# Minibinder variants against a DinB-like domain-containing protein

The target is a DinB-like domain-containing protein from Actinomycetes.

Target sequence: MAQTDTIGDTIGATPHDALRRRPAPGVWSPQEYLGHLRESMAFHRWLIEQALAEPDPLIPMVDPDASVANAHYNDDDTAELLAQFDRRIGRLAALLAGLDDAAAKQTLTLGERQITVALIARSAWHECHHHHGDMRRALTGADR

Starting binder: MSSFFDDEDEDLTDEELEELPENWIELSDEEFIKFLRLLARYAKKKDPSAAIKVLIAFFKSFPQ

The predicted pose of the binder on its target:
């Protein structure tokens, strides 16, 4: 028997100010993790699309810390941000539902690392799982 | 864990879905893709319009 709470449950249960509080310098707020996740879902879908469109395309590395610092996600409406995250997961999920074994083995080179579509898909899931944990840890420390 | 996914032609049962591992991070990349395909097929069998919703829920879930 496994019980699951969703990211939406965690966000919906959290007061406005707690969502936007960074628990320490250099550590994102729960809302900033949500903004990052919204972008990450679109980026992973785009990566998979590139790997499927041509053999082993070269993709430059990106810096997510700079993107979060410049995006000001704490100023965004939380419900809208969550709705956008849901839509982007939906697009990614649709792509994943159609993959076969051959598609899963296609590659791209991200910076200096060649990676498979399978690894990209797993990385997108891992991002959600890992940063949901980050949100919970940030909120546990929020009684500060 | 890999034993659940040895036969890709078999659909997941309700009991197998409830018994899926809490430590999903331990699946290999190949096992993870097979799991996603089986989960989508299970959802489609239960409700043809629901496969995408189940995958969304899986990505959004954090098992206890």
């Amino acid at each position: 028997m496994a019980q699951t709470d969703t990211i939406g449950d965690t966000i919906g249960a959290t007061p406005h100010d707690a969502l936007r509080r960074r628990p320490a310098p250099g550590v994102w707020s729960p809302q900033e993790y949500l903004g990052h996740l919204r972008e990450s879902m679109a980026f992973h879908r785009w990566l998979i699309e590139q790997a499927l469109a041509e053999p082993d395309p070269l993709i430059p590395m990106v810096d997510p810390d700079a993107s979060v610092a410049n995006a000001h996600y704490n100023d965004d409406d939380t419900a809208e941000l969550l709705a956008q995250f849901d839509r982007r997961i939906g697009r990614l999920a649709a792509l994943l539902a159609g993959l076969d074994d051959a598609a899963a083995k296609q590659t791209l080179t991200l910076g200096e690392r060649q990676i498979t579509v399978a690894l990209i898909a797993r990385s997108a899931w891992h991002e959600c799982h890992h940063h949901h944990g980050d949100m919970r840890r940030a909120l546990t420390g929020a009684d500060r | 864990m890999s034993s659940f996914f040895d036969d890709e032609d078999e659909d997941l049962t309700d009991e197998e879905l409830e018994e899926l591992p809490e430590n999903w991070i331990e699946l290999s990349d190949e096992e993870f893709i097979k799991f996603l395909r089986l989960l989508a097929r299970y959802a489609k069998k239960k409700d043809p319009s629901a496969a995408i919703k189940v995958l969304i829920a899986f990505f959004k879930s954090f098992p206890q």

All structures and binding outcomes described here are computed predictions, not measurements.

## F32D/I33W/P63M

Variant F32D/I33W/P63M shows a predicted loss in affinity against the starting design, which remains the current lead. In the lead, binder Phe32 rests against target Arg122 and Trp125, Ile33 meets target Ala104 and Ala118, and Pro63 only grazes the surface. The variant has no reliable bound structure, but a carboxylate and a bulky indole plausibly disrupt this packing face of the binder's second helix.

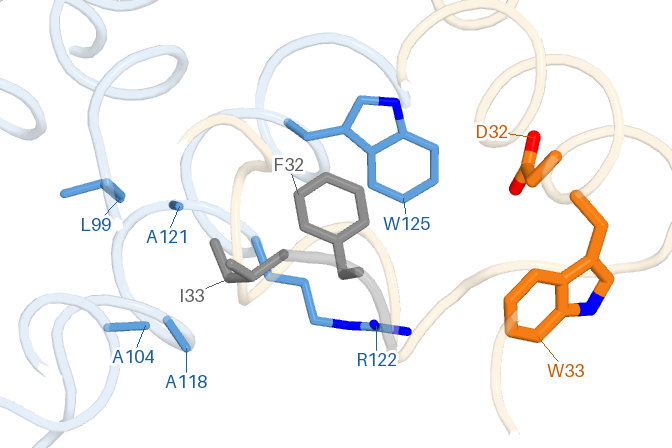
F32D/I33W overlaid on the lead's pose near target Ala118, Arg122 and Trp125, with old side chains gray, new ones orange and target residues blue. Here and below, any dashes link polar atoms that lie close in one sampled model; the description keeps to bonds found in a majority of the models.

## W24M/D29M/F62D/P63T

Once W24M/D29M/F62D/P63T is in the sequence, predicted affinity is lower than the current lead's. Binder Asp29 forms a salt bridge with target Arg122, which methionine cannot reproduce. The binder also gives up the rings of Trp24 and Phe62, which lie on target Trp125 and His129. The new arrangement is uncertain, and no single replacement can be blamed.

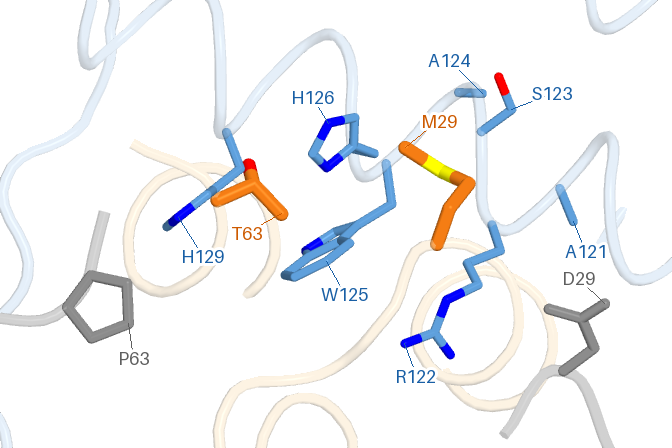
D29M/P63T overlaid on the lead's pose, with target Arg122, Trp125 and His129.

## E8D/N23R/L27M/F32L

Once E8D/N23R/L27M/F32L is introduced, the design is expected to bind more weakly. Binder Glu8 and Asn23 have no lasting target contacts, and Leu27 hydrogen-bonds to target Arg122 through its backbone. That makes the loss of the binder's Phe32 ring a reasonable suspect, although the variant cannot be placed well enough to check.

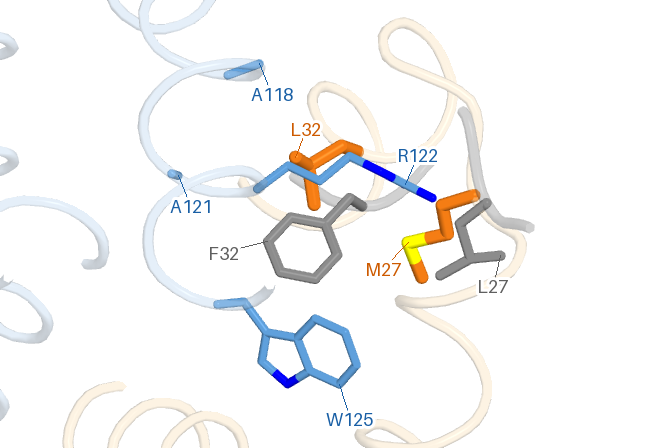
F32L/L27M beside target Ala118, Ala121, Arg122 and Trp125.

## F59M/P63N

In the F59M/P63N variant, the modelled interaction is weakened. Phe59, in the binder's third helix, sits among target Ile89, Leu96, Ala124 and Trp125, whereas binder Pro63 makes little contact. No dependable pose emerges, but flexible methionine may fill this hydrophobic site less well than a rigid ring.

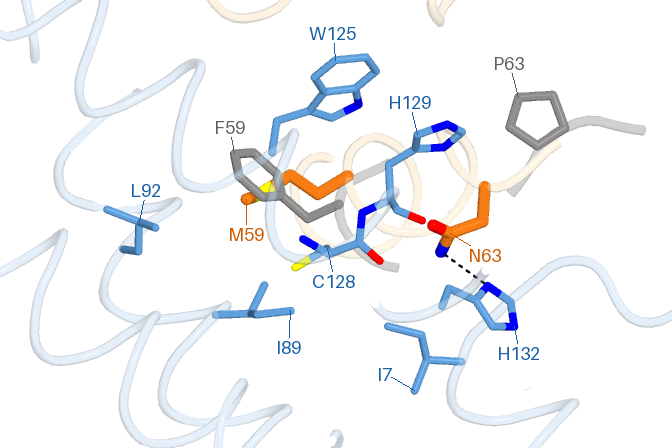
F59M/P63N with target Ile89, Leu92, Trp125 and His129.

## L27E/I52M/K60L/F62N

With L27E/I52M/K60L/F62N in place, the binder is predicted to underperform the current lead. Leucine cannot keep the salt bridge from binder Lys60 to target Asp86. The other replacements alter the binder's Leu27 near target Arg122, its Ile52 on target Ala93 and Ala94, and its Phe62 on target His129. The resulting contacts are unresolved.

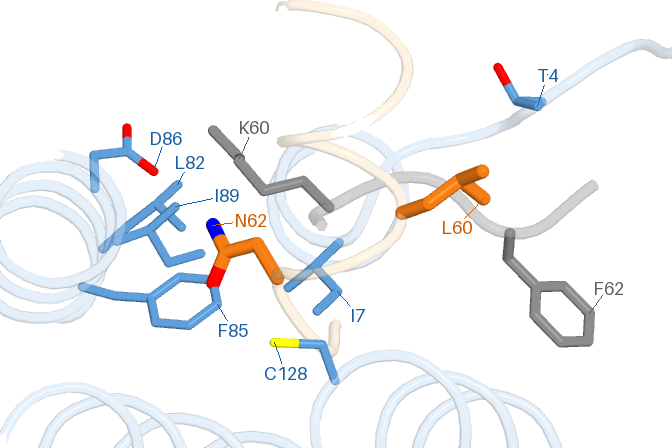
K60L/F62N overlaid on the lead's pose, with target Thr4, Phe85, Asp86 and Ile89.

## E22M/L27F/R37M

Variant E22M/L27F/R37M gives a computed loss in affinity. Binder Arg37 pairs with target Asp101 in the lead, and methionine removes the charge that this requires. Binder Glu22 has no regular partner, while a ring at 27 could disturb the loop beside target Arg122. Without a trustworthy pose, both explanations remain tentative.

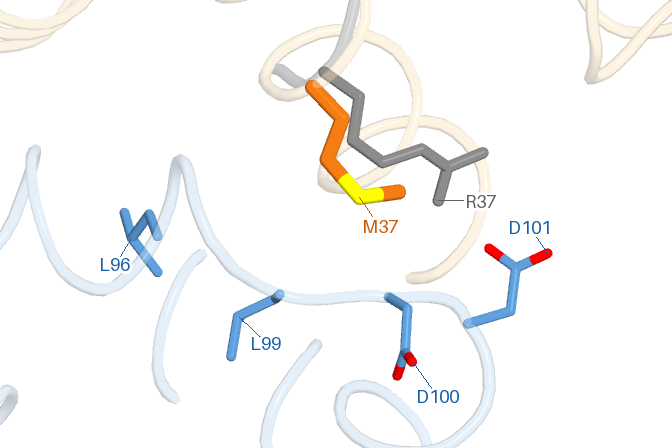
R37M near target Leu96, Leu99, Asp100 and Asp101.

## W24A/I25G/I56K/K60T

Once W24A/I25G/I56K/K60T is in the sequence, predicted affinity is higher, and this variant becomes the current lead. Binder Lys56 takes over the salt bridge to target Asp86 from Lys60, while retaining isoleucine's contacts with target Ile89 and Gly90. Lysine suits this double role because its charge sits at the end of a long hydrocarbon chain.

Binder Thr60 now lies against target Ile7 and Phe85 and forms a backbone hydrogen bond with Ile7. Binder Ile52 also gains target Gly90, and Phe59 gains target Cys128. In the binder's loop, Ala24 still touches target Trp125 and Gly25 keeps the backbone bond to target Arg122. The reorganized third helix is a plausible source of the gain, though no replacement is tested alone.

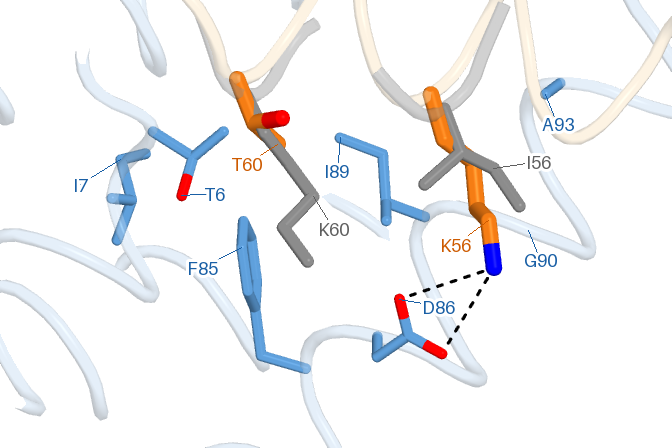
K60T/I56K with target Ile7, Phe85, Asp86, Ile89 and Gly90.

## E22M/A24Y/T60W/Q64Y

Once E22M/A24Y/T60W/Q64Y is introduced, the design is predicted to become a far weaker binder. Large rings replace binder Ala24 beside target Trp125, Thr60 beside target Ile7 and Phe85, and the lightly engaged terminal Gln64. Tryptophan may be too bulky for the close backbone approach at 60, but the bound geometry is too uncertain to show this.

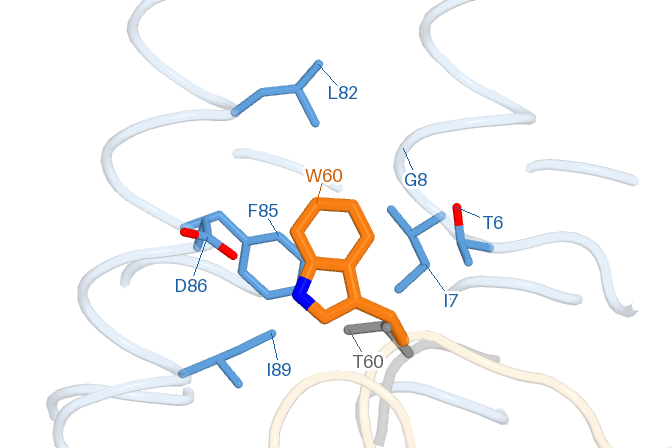
T60W among target Ile7, Leu82, Phe85 and Ile89.

## F32I/I33M/F58Y

In the F32I/I33M/F58Y variant, the computed interaction is weakened. Binder Phe32 spans target Ala121, Arg122 and Trp125, of which isoleucine reaches only Arg122, and binder Gly25 loses its backbone bond to that arginine. Binder Tyr58 stays on target Trp125. New packing of binder Met33 with target Leu99, and binder Arg37 with target Asp101, does not rescue the variant, which suggests that broad aromatic coverage at 32 matters more.

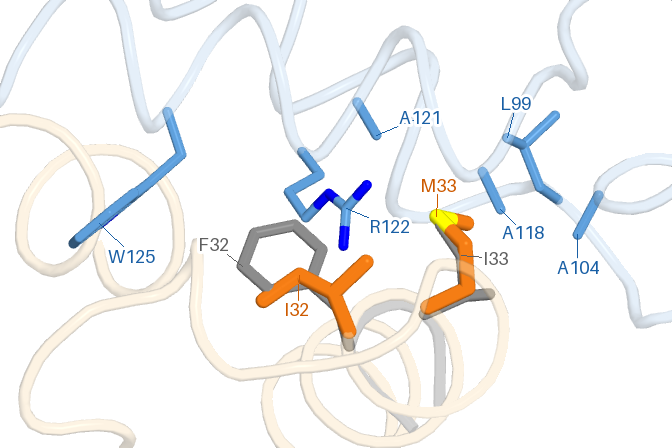
I33M/F32I with target Leu99, Ala104, Ala118, Arg122 and Trp125.

## L55Y/F62D/P63L

With L55Y/F62D/P63L in place, the binder falls behind the current lead in predicted affinity. Binder Tyr55 keeps target Ala93 and Ala97 and adds Leu96. Binder Asp62 retains the backbone bond to target Asp5 and trades packing on His132 for a salt bridge with Arg136, while position 63 stays unengaged. These contacts do not readily explain the decline.

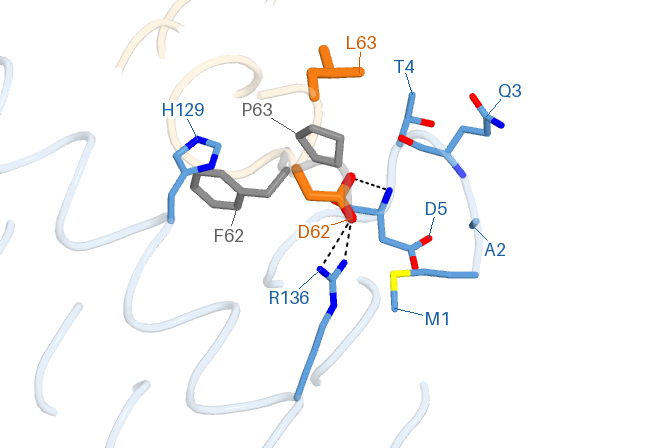
F62D/P63L with target Thr4, Asp5, His129 and Arg136.

## F32L/F58I/T60H/Q64D

Variant F32L/F58I/T60H/Q64D shows a large predicted loss in affinity. Binder Phe32 and Phe58 both contact target Trp125, so that residue loses both aromatic partners together. Histidine also adds bulk where binder Thr60 meets target Ile7, and the binder's terminus gains a negative charge. Any of these could contribute, and no credible pose is available to separate them.

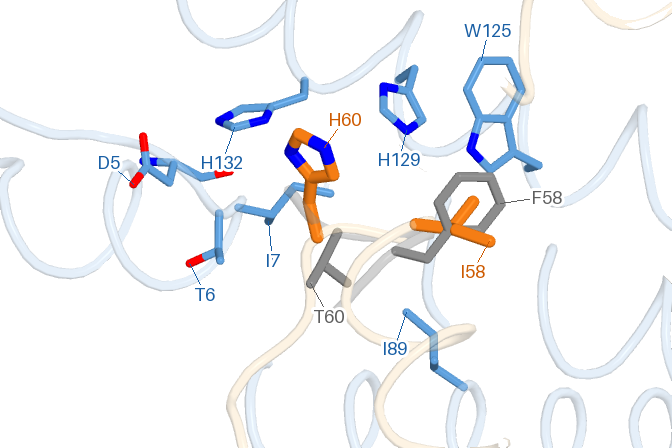
T60H/F58I with target Thr6, Ile7, Ile89 and Trp125.

## K56L/F59L/P63L

Once K56L/F59L/P63L is in the sequence, affinity is expected to be much lower. Leucine at binder position 56 cannot pair with target Asp86, and at 59 it offers less surface to the site formed by target Ile89, Leu96, Ala124, Trp125 and Cys128. Binder Pro63 has no stable contact to lose. The variant's placement is unclear, but hydrophobicity alone seems a poor substitute for charge and shape.

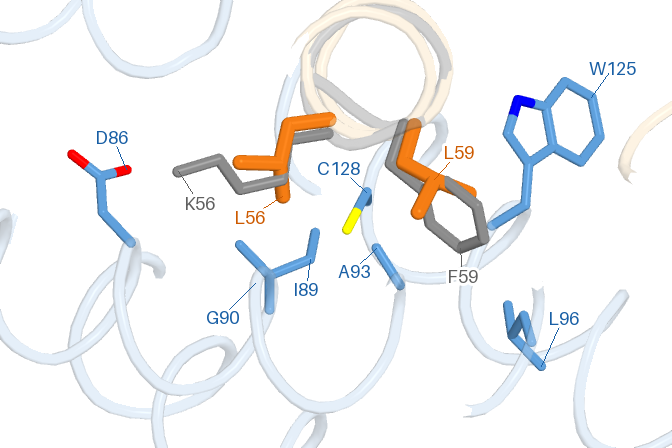
F59L/K56L with target Asp86, Ile89, Leu96, Trp125 and Cys128.

## L36G/R37Y/I52Y

Once L36G/R37Y/I52Y is introduced, modelled binding becomes far weaker. Glycine removes the binder side chain that meets target Leu96 and may destabilize the second helix. Binder Tyr37 lacks the charge to pair with target Asp101, and Tyr52 may be too large where isoleucine lies against target Gly90, Ala93 and Ala94. These inferences come from the lead, since the variant finds no well-defined position.

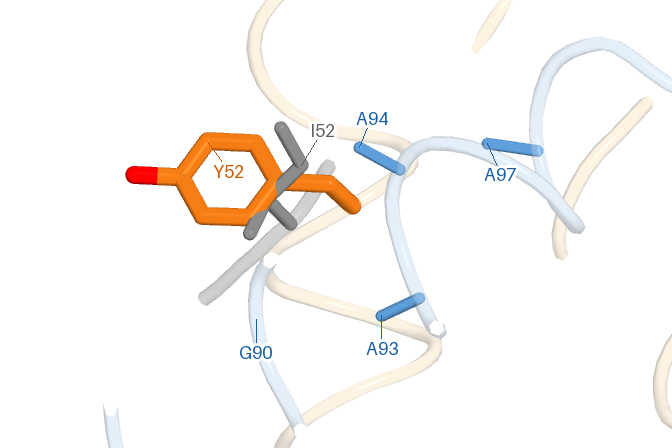
I52Y beside target Gly90, Ala93, Ala94 and Ala97.

## F32V/I33K/F62L

In the F32V/I33K/F62L variant, the predicted interaction is greatly weakened. Valine probably cannot cover the surface that binder Phe32 occupies, and Lys33 brings a charge to a position facing target Ala104 and Ala118. Binder Leu62 replaces a ring that rests on target His132. The new contacts cannot be assigned with confidence.

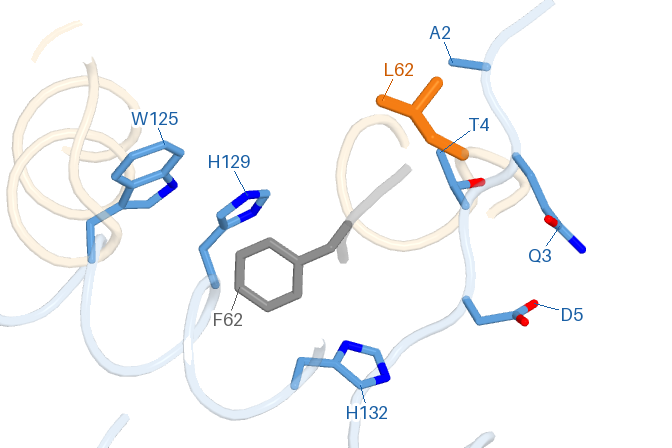
F62L overlaid on the lead's pose, with target Asp5, His129 and His132.

## L27E/S61L

With L27E/S61L in place, the binder is computed to underperform the current lead. Binder Leu27 bonds to target Arg122 through its backbone, and Ser61 only brushes target Asp5 and Thr6. Glutamate could change the loop's shape, or leucine could crowd the target's N-terminal segment. The complex is too poorly defined to tell.

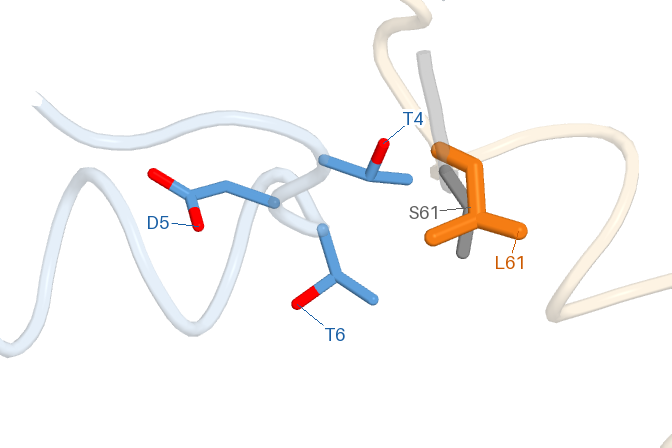
S61L beside target Thr4, Asp5 and Thr6.

## L17V/A24P/I52T/S61A

Variant L17V/A24P/I52T/S61A shows essentially no change in predicted affinity and is not carried forward. Binder Thr52 keeps target Gly90 but loses Ala93 and Ala94, while binder Val17 gains a backbone bond with target Met1. Binder Pro24 stays on target Trp125, and Ala61 makes only glancing contacts. Gains and losses may cancel.

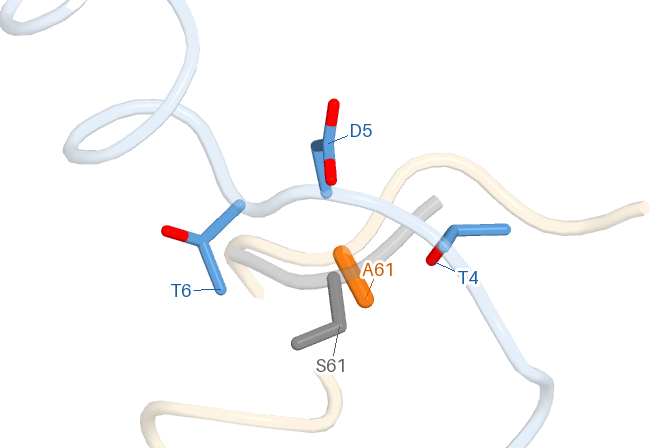
S61A beside target Thr4, Asp5 and Thr6.

## A57K/S61A

Once A57K/S61A is in the sequence, predicted affinity is much higher, and the variant becomes the current lead. Binder Ala57 has no steady partner, whereas the longer lysine reaches from the third helix to target Thr6. Binder Ala61 remains in light contact with the same segment.

The second helix's contacts shift too. Binder Leu36 gains target Ala118 and Arg37 adds packing with target Asp101, while binder Asp29 loses target Ala118 and Ile33 loses target Ala104. Binder Gly25 also loses its bond to target Arg122. The previous variant carried S61A without a net benefit, which points toward Lys57 or the pair together, although the other replacements there could have masked an effect.

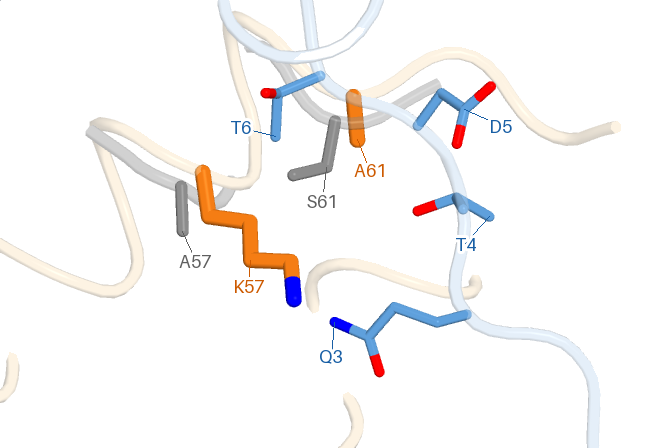
S61A/A57K with target Gln3, Thr4, Asp5 and Thr6.

## S28D/A40G/F62A

Once S28D/A40G/F62A is introduced, the design is predicted to bind more tightly and becomes the current lead. Binder Phe62 had covered target His129, His132, Gly133 and Arg136. Alanine keeps the Arg136 contact and the backbone bond to target Asp5, and binder Pro63 now settles on target His132 and Gly133, perhaps using the vacated space. Binder Glu26 gains contact with target Trp125. Binder positions 28 and 40 remain marginal contacts, though their contribution cannot be excluded.

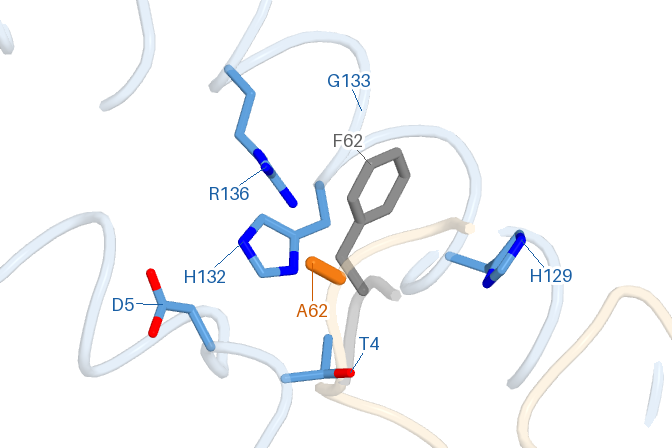
F62A with target Asp5, His129, His132, Gly133 and Arg136.

## The final design and what the target favors

The best design carries W24A/I25G/S28D/A40G/I56K/A57K/K60T/S61A/F62A. Its predicted binding is far better than that of the start, and its interface is modelled with confidence.

Final binder: MSSFFDDEDEDLTDEELEELPENAGELDDEEFIKFLRLLGRYAKKKDPSAAIKVLKKFFTAAPQ

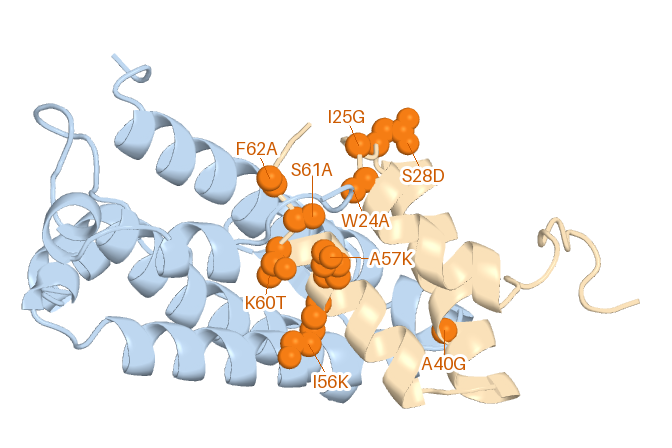
The whole final complex, with the target pale blue, the binder pale orange and side chains that differ from the start as orange spheres.

The predictions favor an aromatic core of binder Phe32, Phe58 and Phe59 around target Trp125, with Phe59 also reaching target Ile89, Leu96, Ala124 and Cys128. Every variant that replaces one of these rings fares worse, always alongside other changes. Aliphatic binder residues complete the face: Ile33 on target Leu119, Leu36 on target Leu96 and Ala118, and Ile52 and Leu55 along the alanine-rich stretch around target Ala93.

Around that core, the predictions favor complementary charges, with binder Asp29 facing target Arg122 and Lys56 facing target Asp86. Variants that remove binder Arg37 also fare worse, although its salt bridge to target Asp101 is not among the final contacts.

Backbone hydrogen bonds join binder positions 27, 60 and 62 to target Arg122, Ile7 and Asp5, respectively. Along the target's N-terminal segment, the favored binder combines a long Lys57 with compact Thr60, Ala61 and Ala62, leaving Pro63 to meet target His129, His132 and Gly133. The predictions argue against shrinking the aromatic core, placing charges at binder positions 32 or 33, removing a salt bridge without supplying another, and adding bulk at 52, 60 or 61. Because every variant combines replacements, these preferences are better supported as patterns than as single-residue effects.